Student: The target is a DUF4440 domain-containing protein from Xanthomonadales.

Target sequence: MTAAECAVWQRELGFSDSVANHDAKAFAAYLHPGAVFIDDGGVARGAPAVIAKWAPLVRGDGVRLRWHPERVVIGGDPDTALSMGPYWFDDPKQTAEPRFRVGRFISTWKRDRHGVWHVLFDGGGGSQPQPATTEQMLALQAKLPKTCAP

Starting minibinder: MRKKGEKFTLEDFIELLEEKGSLTDAMNEIQNDPELNREFMSILEGIEDEDDKTAILIALAIGEIDLEKGIKELKKFAKQ

Folding the sequences together gives this model.
């Protein structure tokens, strides 16, 4: 990964951590104002809509969502990056296996004039999340890059 | 209510928040009107100061917890 791709990698990790840590201010600060998030429930157009739609998830009401970047690439526009990797979620009140659901995310990041990356588009990788046992989820996590190296 | 043809402003959005009592209900109304949604997005994209863009989004996140406090923060930007 290049230094710029590593910067996006770090931002994507921080974005995931903002949800895991229930940090609504940090969550909002990762968003591009024009962010568009797409899921099975529809399209949230603009960061205000994203904030409203994700508020229960950020608060920790119900399911726990985590994700991790696996790959970041920058193409012909140096201020646009694609980030992708696995996401997983569970309901902490449920103990029966398979207790996780695993899918893939794709996000697009935009660099502003101060060099800061914000998420512009976010959605799933085109397929429904699949059930996974705790063992399968841990095996997936073990394969993920732990750091980025420029 | 703003008249047809008048530009939607941040102040208009704040009034909508006060009327609806939640960001969710305000955004549901905006997203159901594609022209209004484009105008609202244009307001946010048109802010030149990147720190002000972030501060507005943080104010909205505050408003999910305490709407009155979130609106107070938003009003700092209403003339931009």
């Amino acid at each position: 990964m290049t230094a710029a791709e590593c910067a996006v990698w770090q931002r994507e990790l921080g974005f995931s951590d903002s949800v895991a840590n229930h940090d609504a201010k940090a969550f909002a600060a990762y968003l591009h104002p024009g962010a568009v998030f797409i899921d099975d429930g529809g399209v949230a157009r603009g960061a205000p809509a994203v904030i409203a739609k994700w508020a229960p998830l950020v608060r920790g009401d119900g399911v726990r969502l985590r994700w991790h970047p696996e790959r970041v690439v920058i193409g012909g526009d140096p201020d646009t990056a694609l980030s992708m990797g696995p996401y997983w979620f569970d309901d902490p009140k449920q103990t029966a296996e398979p207790r996780f659901r695993v899918g893939r995310f794709i996000s697009t990041w935009k660099r502003d004039r101060h060099g800061v990356w914000h998420v512009l588009f976010d959605g799933g990788g085109g397929s429904q999340p699949q059930p996974a046992t705790t063992e399968q989820m841990l095996a997936l996590q073990a394969k993920l890059p732990k750091t980025c190296a420029p | 209510m703003r008249k047809k043809g008048e530009k939607f402003t941040l102040e208009d959005f704040i009034e909508l928040l006060e009327e609806k009592g939640s960001l969710t209900d305000a955004m549901n109304e905006i997203q159901n009107d594609p022209e209004l949604n484009r105008e609202f997005m244009s307001i946010l994209e048109g802010i030149e100061d990147e720190d002000d863009k972030t501060a507005i989004l943080i104010a909205l996140a505050i408003g999910e917890i305490d709407l009155e406090k979130g609106i107070k923060e938003l009003k700092k930007f209403a003339k931009q």

All structures and binding outcomes here are computed predictions, not measurements.

The first candidate is D49→Q, in a binder loop where the aspartate just grazes target R113. Is this version a better binder than the start?

Tutor: No, it is predicted to be far poorer, so the start remains our reference, the design to beat. The candidate has no reliable placement on the target. Losing a negative charge near an arginine may matter, but so faint a contact hardly explains so large a drop.

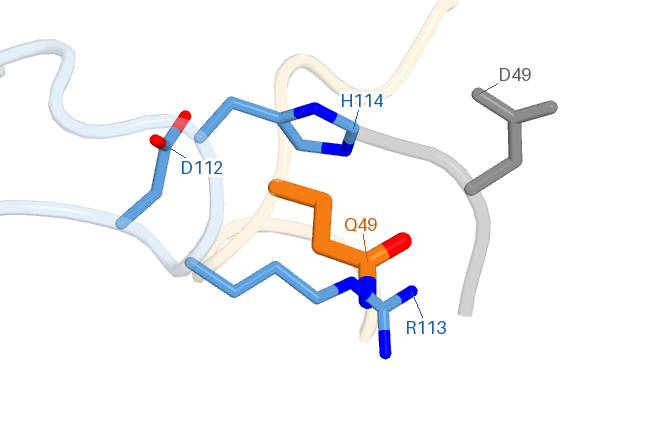
D49→Q laid onto the reference pose near target D112, R113 and H114, with the old side chain gray, the new one orange and target residues blue. Here and below, any dashes link polar atoms that lie close in one sampled model; only those that persist from model to model count as bonds in the text.

Student: In binder helix 4, L60 rests against target P48. Is binding better after L60→W, or not?

Tutor: It is predicted to be much worse, and no convincing complex forms. Leucine offers a compact nonpolar surface to the proline ring, and tryptophan is probably too bulky for that space.

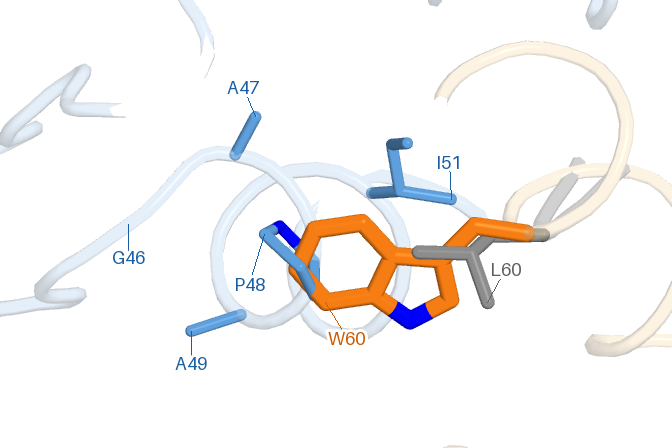
L60→W overlaid on the reference pose, with target G46, A47, P48, A49 and I51.

Student: Q31, in binder helix 2, hydrogen-bonds to the backbone of target R45. Which direction does binding move with Q31→W?

Tutor: Sharply downward in the prediction, leaving the binder's position uncertain. A rigid indole probably cannot reproduce the hydrogen bond made by glutamine's slender, flexible side chain.

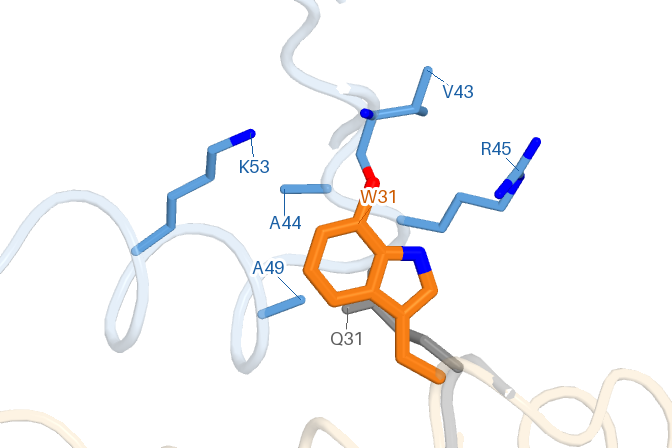
Q31→W beside target V43, A44, R45 and A49.

Student: I65, in binder helix 4, has no lasting contact with the target. What would you expect I65→E to do to binding, if anything?

Tutor: Strengthen it, according to the prediction, so this candidate becomes the reference. E65 makes no lasting contact either, so the contacts don't explain the gain. Glutamate may simply suit a position open to water better than isoleucine does.

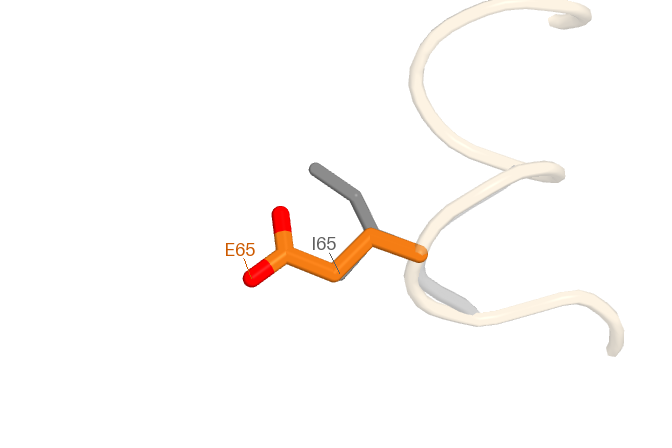
I65→E, with no target residue close enough to be drawn.

Student: Binder L23, in helix 2, touches target A52. In helix 3, M41 lies against target R45 and G46, and L44 against target P33 and P48. Does combining L23→K, M41→L and L44→S leave binding unchanged?

Tutor: No, predicted binding goes down steeply, with no dependable bound arrangement. Trading two leucines for a charged and a small polar residue plausibly strips away nonpolar packing, though no single replacement can be blamed.

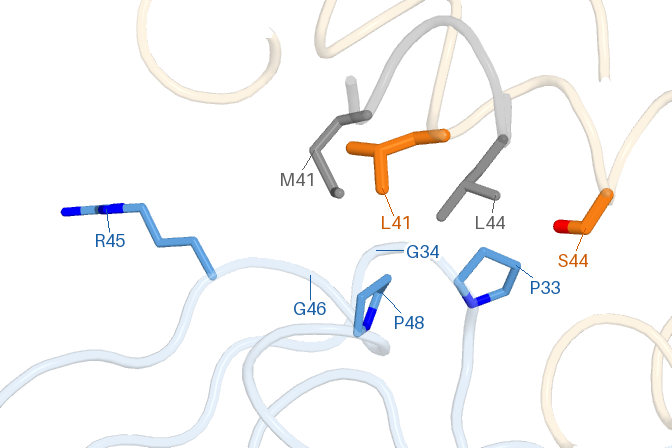
M41→L and L44→S near target P33, G34, R45, G46 and P48.

Student: Next come R2→Y, in a binder loop, and M41→Q and S42→A, in helix 3. Only M41 has steady partners, target R45 and G46. Is this a better binder than the reference?

Tutor: Yes, it is predicted to be better, and all three replacements carry forward. Q41 only brushes target P33, G34, R45, G46 and P48, while Y2 and A42 make no steady contact. Alanine may stabilize the helix, or glutamine may suit a partly polar edge, but their effects can't be separated.

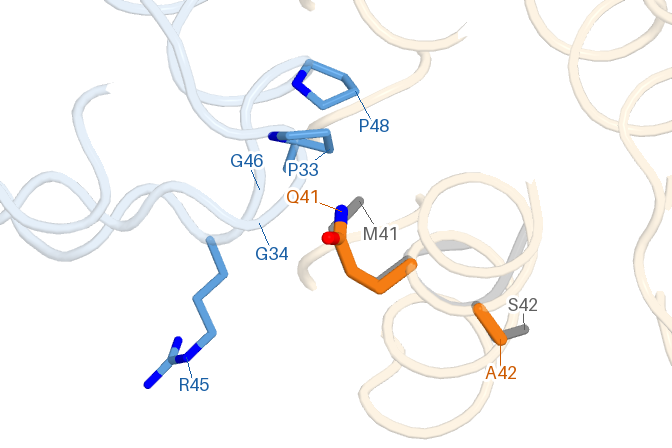
M41→Q and S42→A with target P33, G34, R45, G46 and P48.

Student: Binder M27, in helix 2, covers target P48 and A49, Q41 has those light contacts, and loop residue E48 hydrogen-bonds through its backbone to target R113. Is binding better after M27→L, Q41→A and E48→S, or not?

Tutor: It is computed to be far worse, and the binder finds no clear seat. Losing methionine's reach or glutamate's charge could contribute, but this candidate isolates neither.

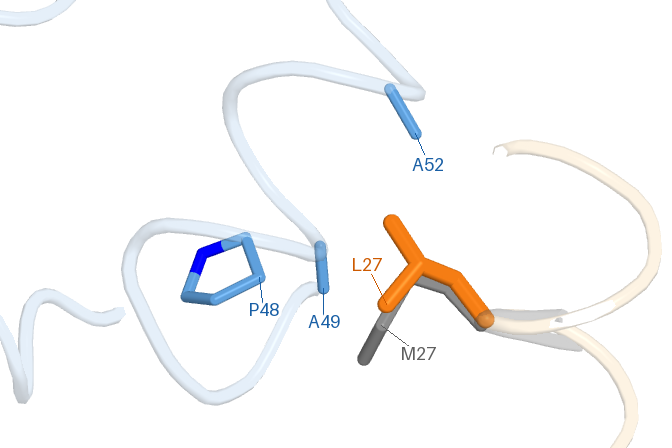
M27→L superimposed on the reference pose beside target P48, A49 and A52.

Student: Back to binder L60, which leans on target P48. Which way does binding move with L60→R?

Tutor: A long way downward in the model, with no trustworthy pose. Arginine brings length and charge to a nonpolar contact. Together with the tryptophan result, this suggests a site that needs a hydrophobic side chain of moderate size.

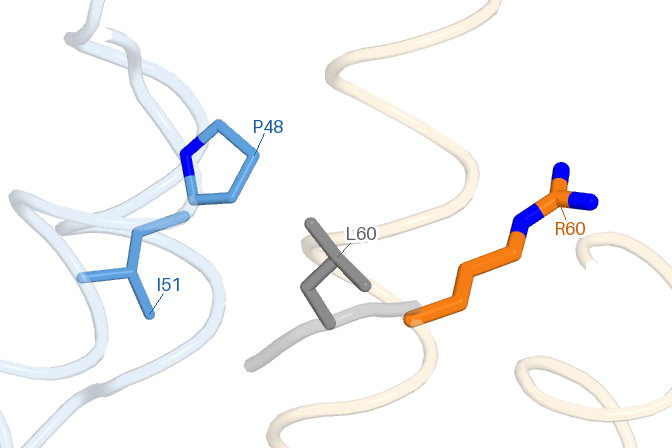
L60→R next to target P48 and I51.

Student: Binder F8, in a loop, has no regular target partner, L44 meets target P48, and I58, in helix 4, meets target K25. What should F8→M, L44→M and I58→A do to binding?

Tutor: The prediction is that they weaken it greatly. M44 and A58 keep those partners, and M8 still has none. Elsewhere, binder M27 gains target A52, but binder E48 loses its bond to target R113, and binder E50 parts from the like-charged target D112. Altered packing may shift the binder enough to loosen that end of the interface.

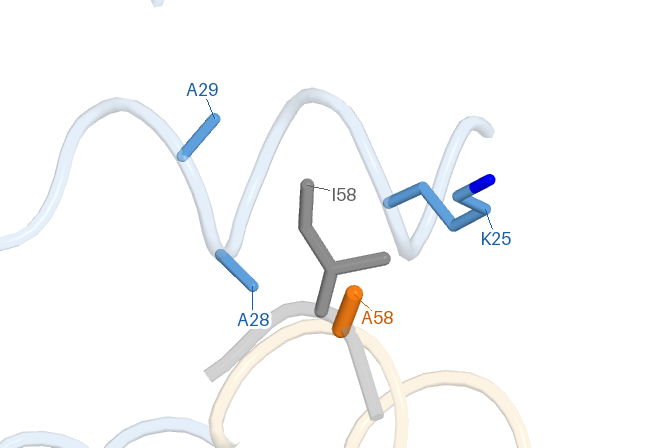
I58→A facing target K25, A28 and A29.

Student: Binder E48 bonds to target R113 through its backbone. Does E48→K leave binding unchanged?

Tutor: No, modelled binding goes down, although K48 keeps the backbone bond. The likely cost is a positive charge near the arginine. A side chain can matter even when the visible contact belongs to the backbone.

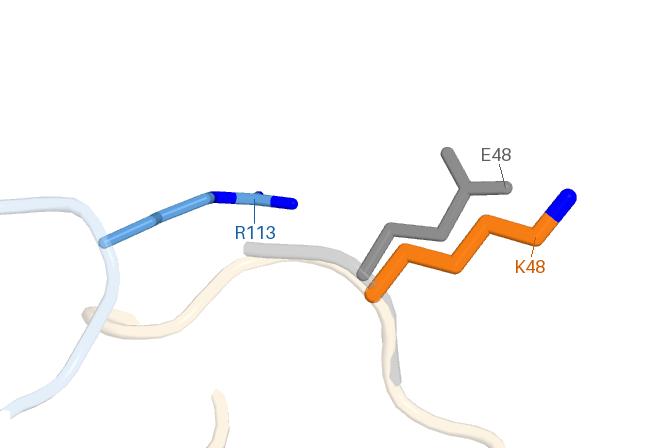
E48→K alongside target R113.

Student: T24, in binder helix 2, only skims target A52. Is the T24→I version better than the reference?

Tutor: No, they are predicted to be on par, so threonine stays. I24 does settle against target A52, but that small added contact apparently brings little net benefit.

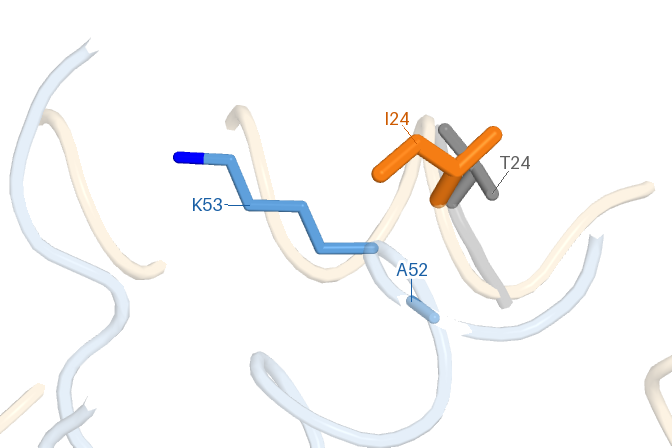
T24→I near target A52 and K53.

Student: A61, in binder helix 4, sits against target A24. Is binding better after A61→L, or not?

Tutor: It is much worse by prediction, and no credible complex emerges. Two facing alanines let helices approach closely, and leucine probably props them apart.

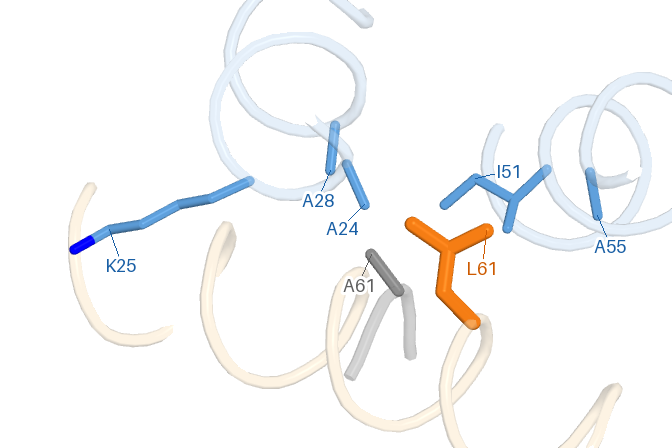
A61→L among target A24, K25, A28, I51 and A55.

Student: Binder M27 lies across target P48 and A49. In which direction does M27→F take binding?

Tutor: Steeply downward, the model says, with no settled placement. Methionine can bend along the target helix, whereas a rigid ring probably cannot. The earlier candidate containing branched leucine here is consistent with a need for that flexible shape.

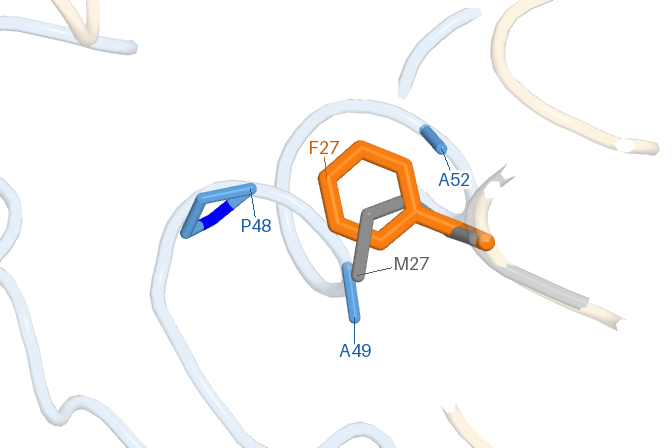
M27→F with target P48, A49 and A52.

Student: Binder N37, in helix 3, grazes target R45, and L44 touches target P48. E64, in helix 4, contacts target A55 and forms a salt bridge with target R59. What do you expect from N37→Q, L44→F and E64→K?

Tutor: Much weaker predicted binding, without a well-defined complex. Lysine would turn attraction to target R59 into repulsion, and phenylalanine may crowd target P48. Either could contribute, but neither appears alone.

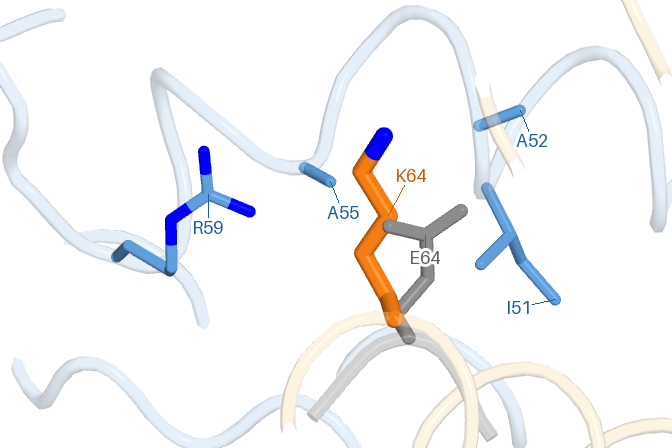
E64→K near target I51, A52, A55 and R59.

Student: Binder N37 is lightly touching target R45, E48 bonds to target R113, and A61 faces target A24. Do N37→Y, E48→D and A61→K leave binding unchanged?

Tutor: No, computed binding falls a long way, and the pose becomes unreliable. Lysine at binder position 61 fits the crowding suggested by leucine there, although the other two replacements may share the cost.

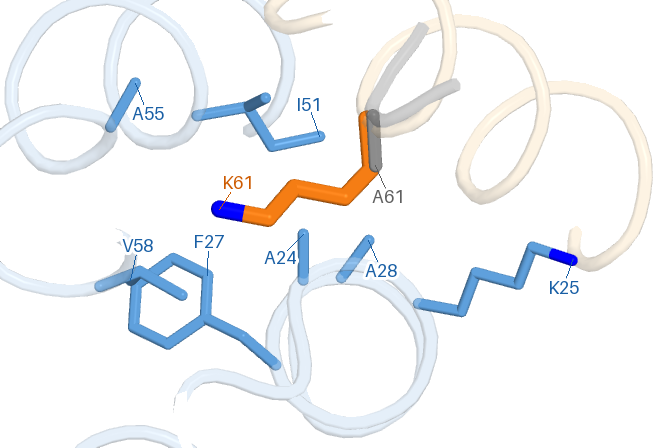
A61→K laid onto the reference pose, with target residues including A24, K25, F27 and A28.

Student: Binder L23 nestles against target I51 and A52. Does L23→W make a better binder than the reference?

Tutor: No, a far poorer one in the prediction, with no clear docking position. Tryptophan is largely nonpolar too, so its size and shape are the likely trouble.

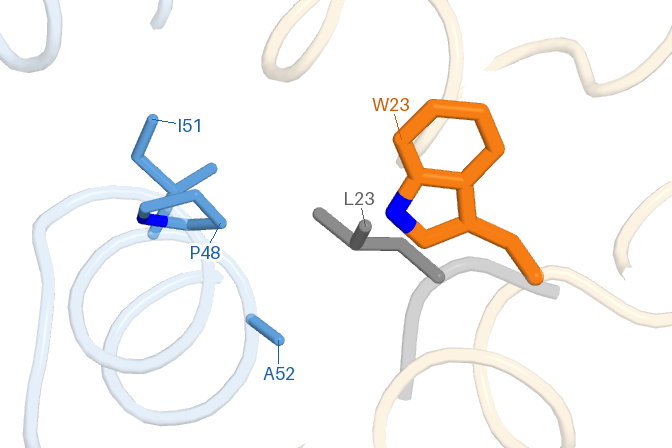
L23→W beside target P48, I51 and A52.

Student: F40, in binder helix 3, presses on target P48. Is binding better after F40→L, or not?

Tutor: Better, yes, as modelled, and this becomes the reference. L40 still meets target P48. Binder M27 gains contact with target A52, while binder L57 loses its contact with target P48. The smaller side chain may let the helices settle more comfortably around the proline.

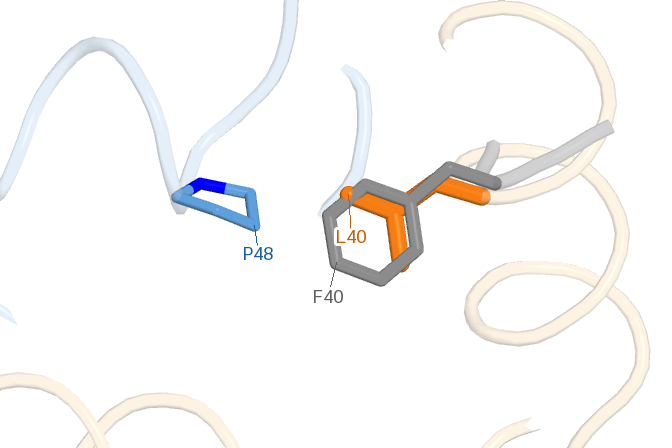
F40→L next to target P48.

Student: Binder I58 now touches target K25 and A29. Which direction does binding move with I58→V?

Tutor: Nowhere much: predicted binding stays about flat, and the reference keeps isoleucine. V58 holds target K25 but not A29, and binder M27 loses target A52. A small trim that preserves a branched nonpolar side chain seems tolerable.

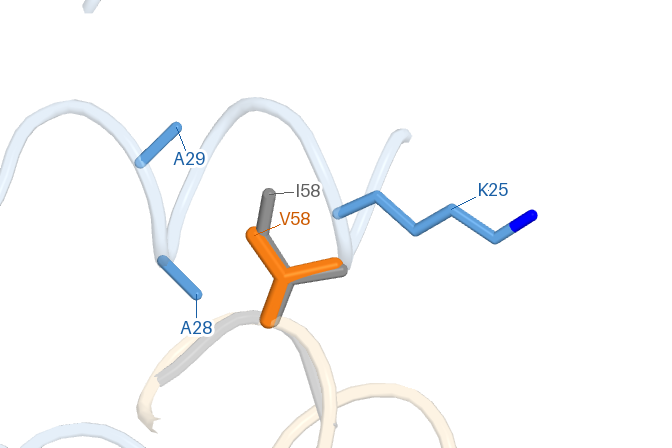
I58→V opposite target K25, A28 and A29.

Student: Binder Q41 brushes target P33, G34 and R45 through P48. In helix 4, E50 touches target H114 and the like-charged D112, while L57 rests on target L31, A47 and I51. What would Q41→W, E50→H and L57→M do to binding, if anything?

Tutor: They are expected to weaken it greatly. W41 lies on target G34, R45 and G46, H50 on target H114 and V116, and M57 on target A28 and P33. Binder L44 and L60 gain target P33 and I51, respectively, but binder M27, L40 and T54 lose target A52, P48 and A29. The rearranged packing may cost more than removing the charge repulsion saves, though each replacement's share is unknown.

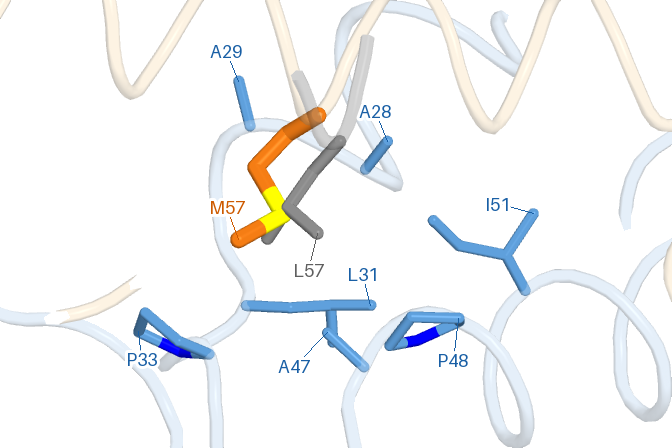
L57→M amid target A28, A29, L31, P33, A47, P48 and I51.

Student: Which design comes out best overall?

Tutor: The one carrying R2→Y, F40→L, M41→Q, S42→A and I65→E. It is predicted to bind far better than the start, with a confidently modelled interface.

Final sequence: MYKKGEKFTLEDFIELLEEKGSLTDAMNEIQNDPELNRELQAILEGIEDEDDKTAILIALAIGEEDLEKGIKELKKFAKQ

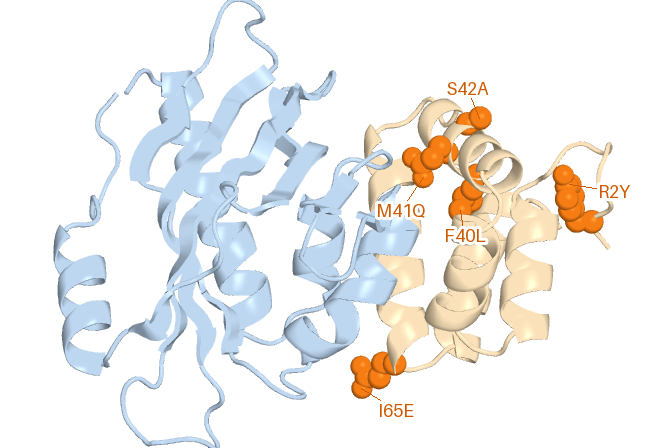
The whole final complex, with the target pale blue, the binder pale orange and side chains that differ from the start as orange spheres.

Student: So what does this target want from a binder?

Tutor: The predictions favor closely fitted, medium-sized nonpolar side chains around the target helix from A47 to A52, especially at P48. The binder supplies leucines at 23, 40, 44, 57 and 60, and a flexible methionine at 27. Against target A24 to A29, they favor a small alanine at binder position 61 and isoleucine or valine at 58.

Around that core, they favor keeping the polar links: binder Q31 to the backbone of target R45, binder E64 to target R59, and the acidic binder loop of E48 and D49 near target R113. In the final model, binder E45 also hydrogen-bonds to the backbone of target G34. Away from direct contact, glutamate is preferred to isoleucine at binder position 65.

The predictions argue against large aromatics at binder positions 23, 27, 31 and 60, extra bulk at 61, and positive charge in the nonpolar core or beside the target's arginines. Fit appears to count for more than side-chain size or added contact.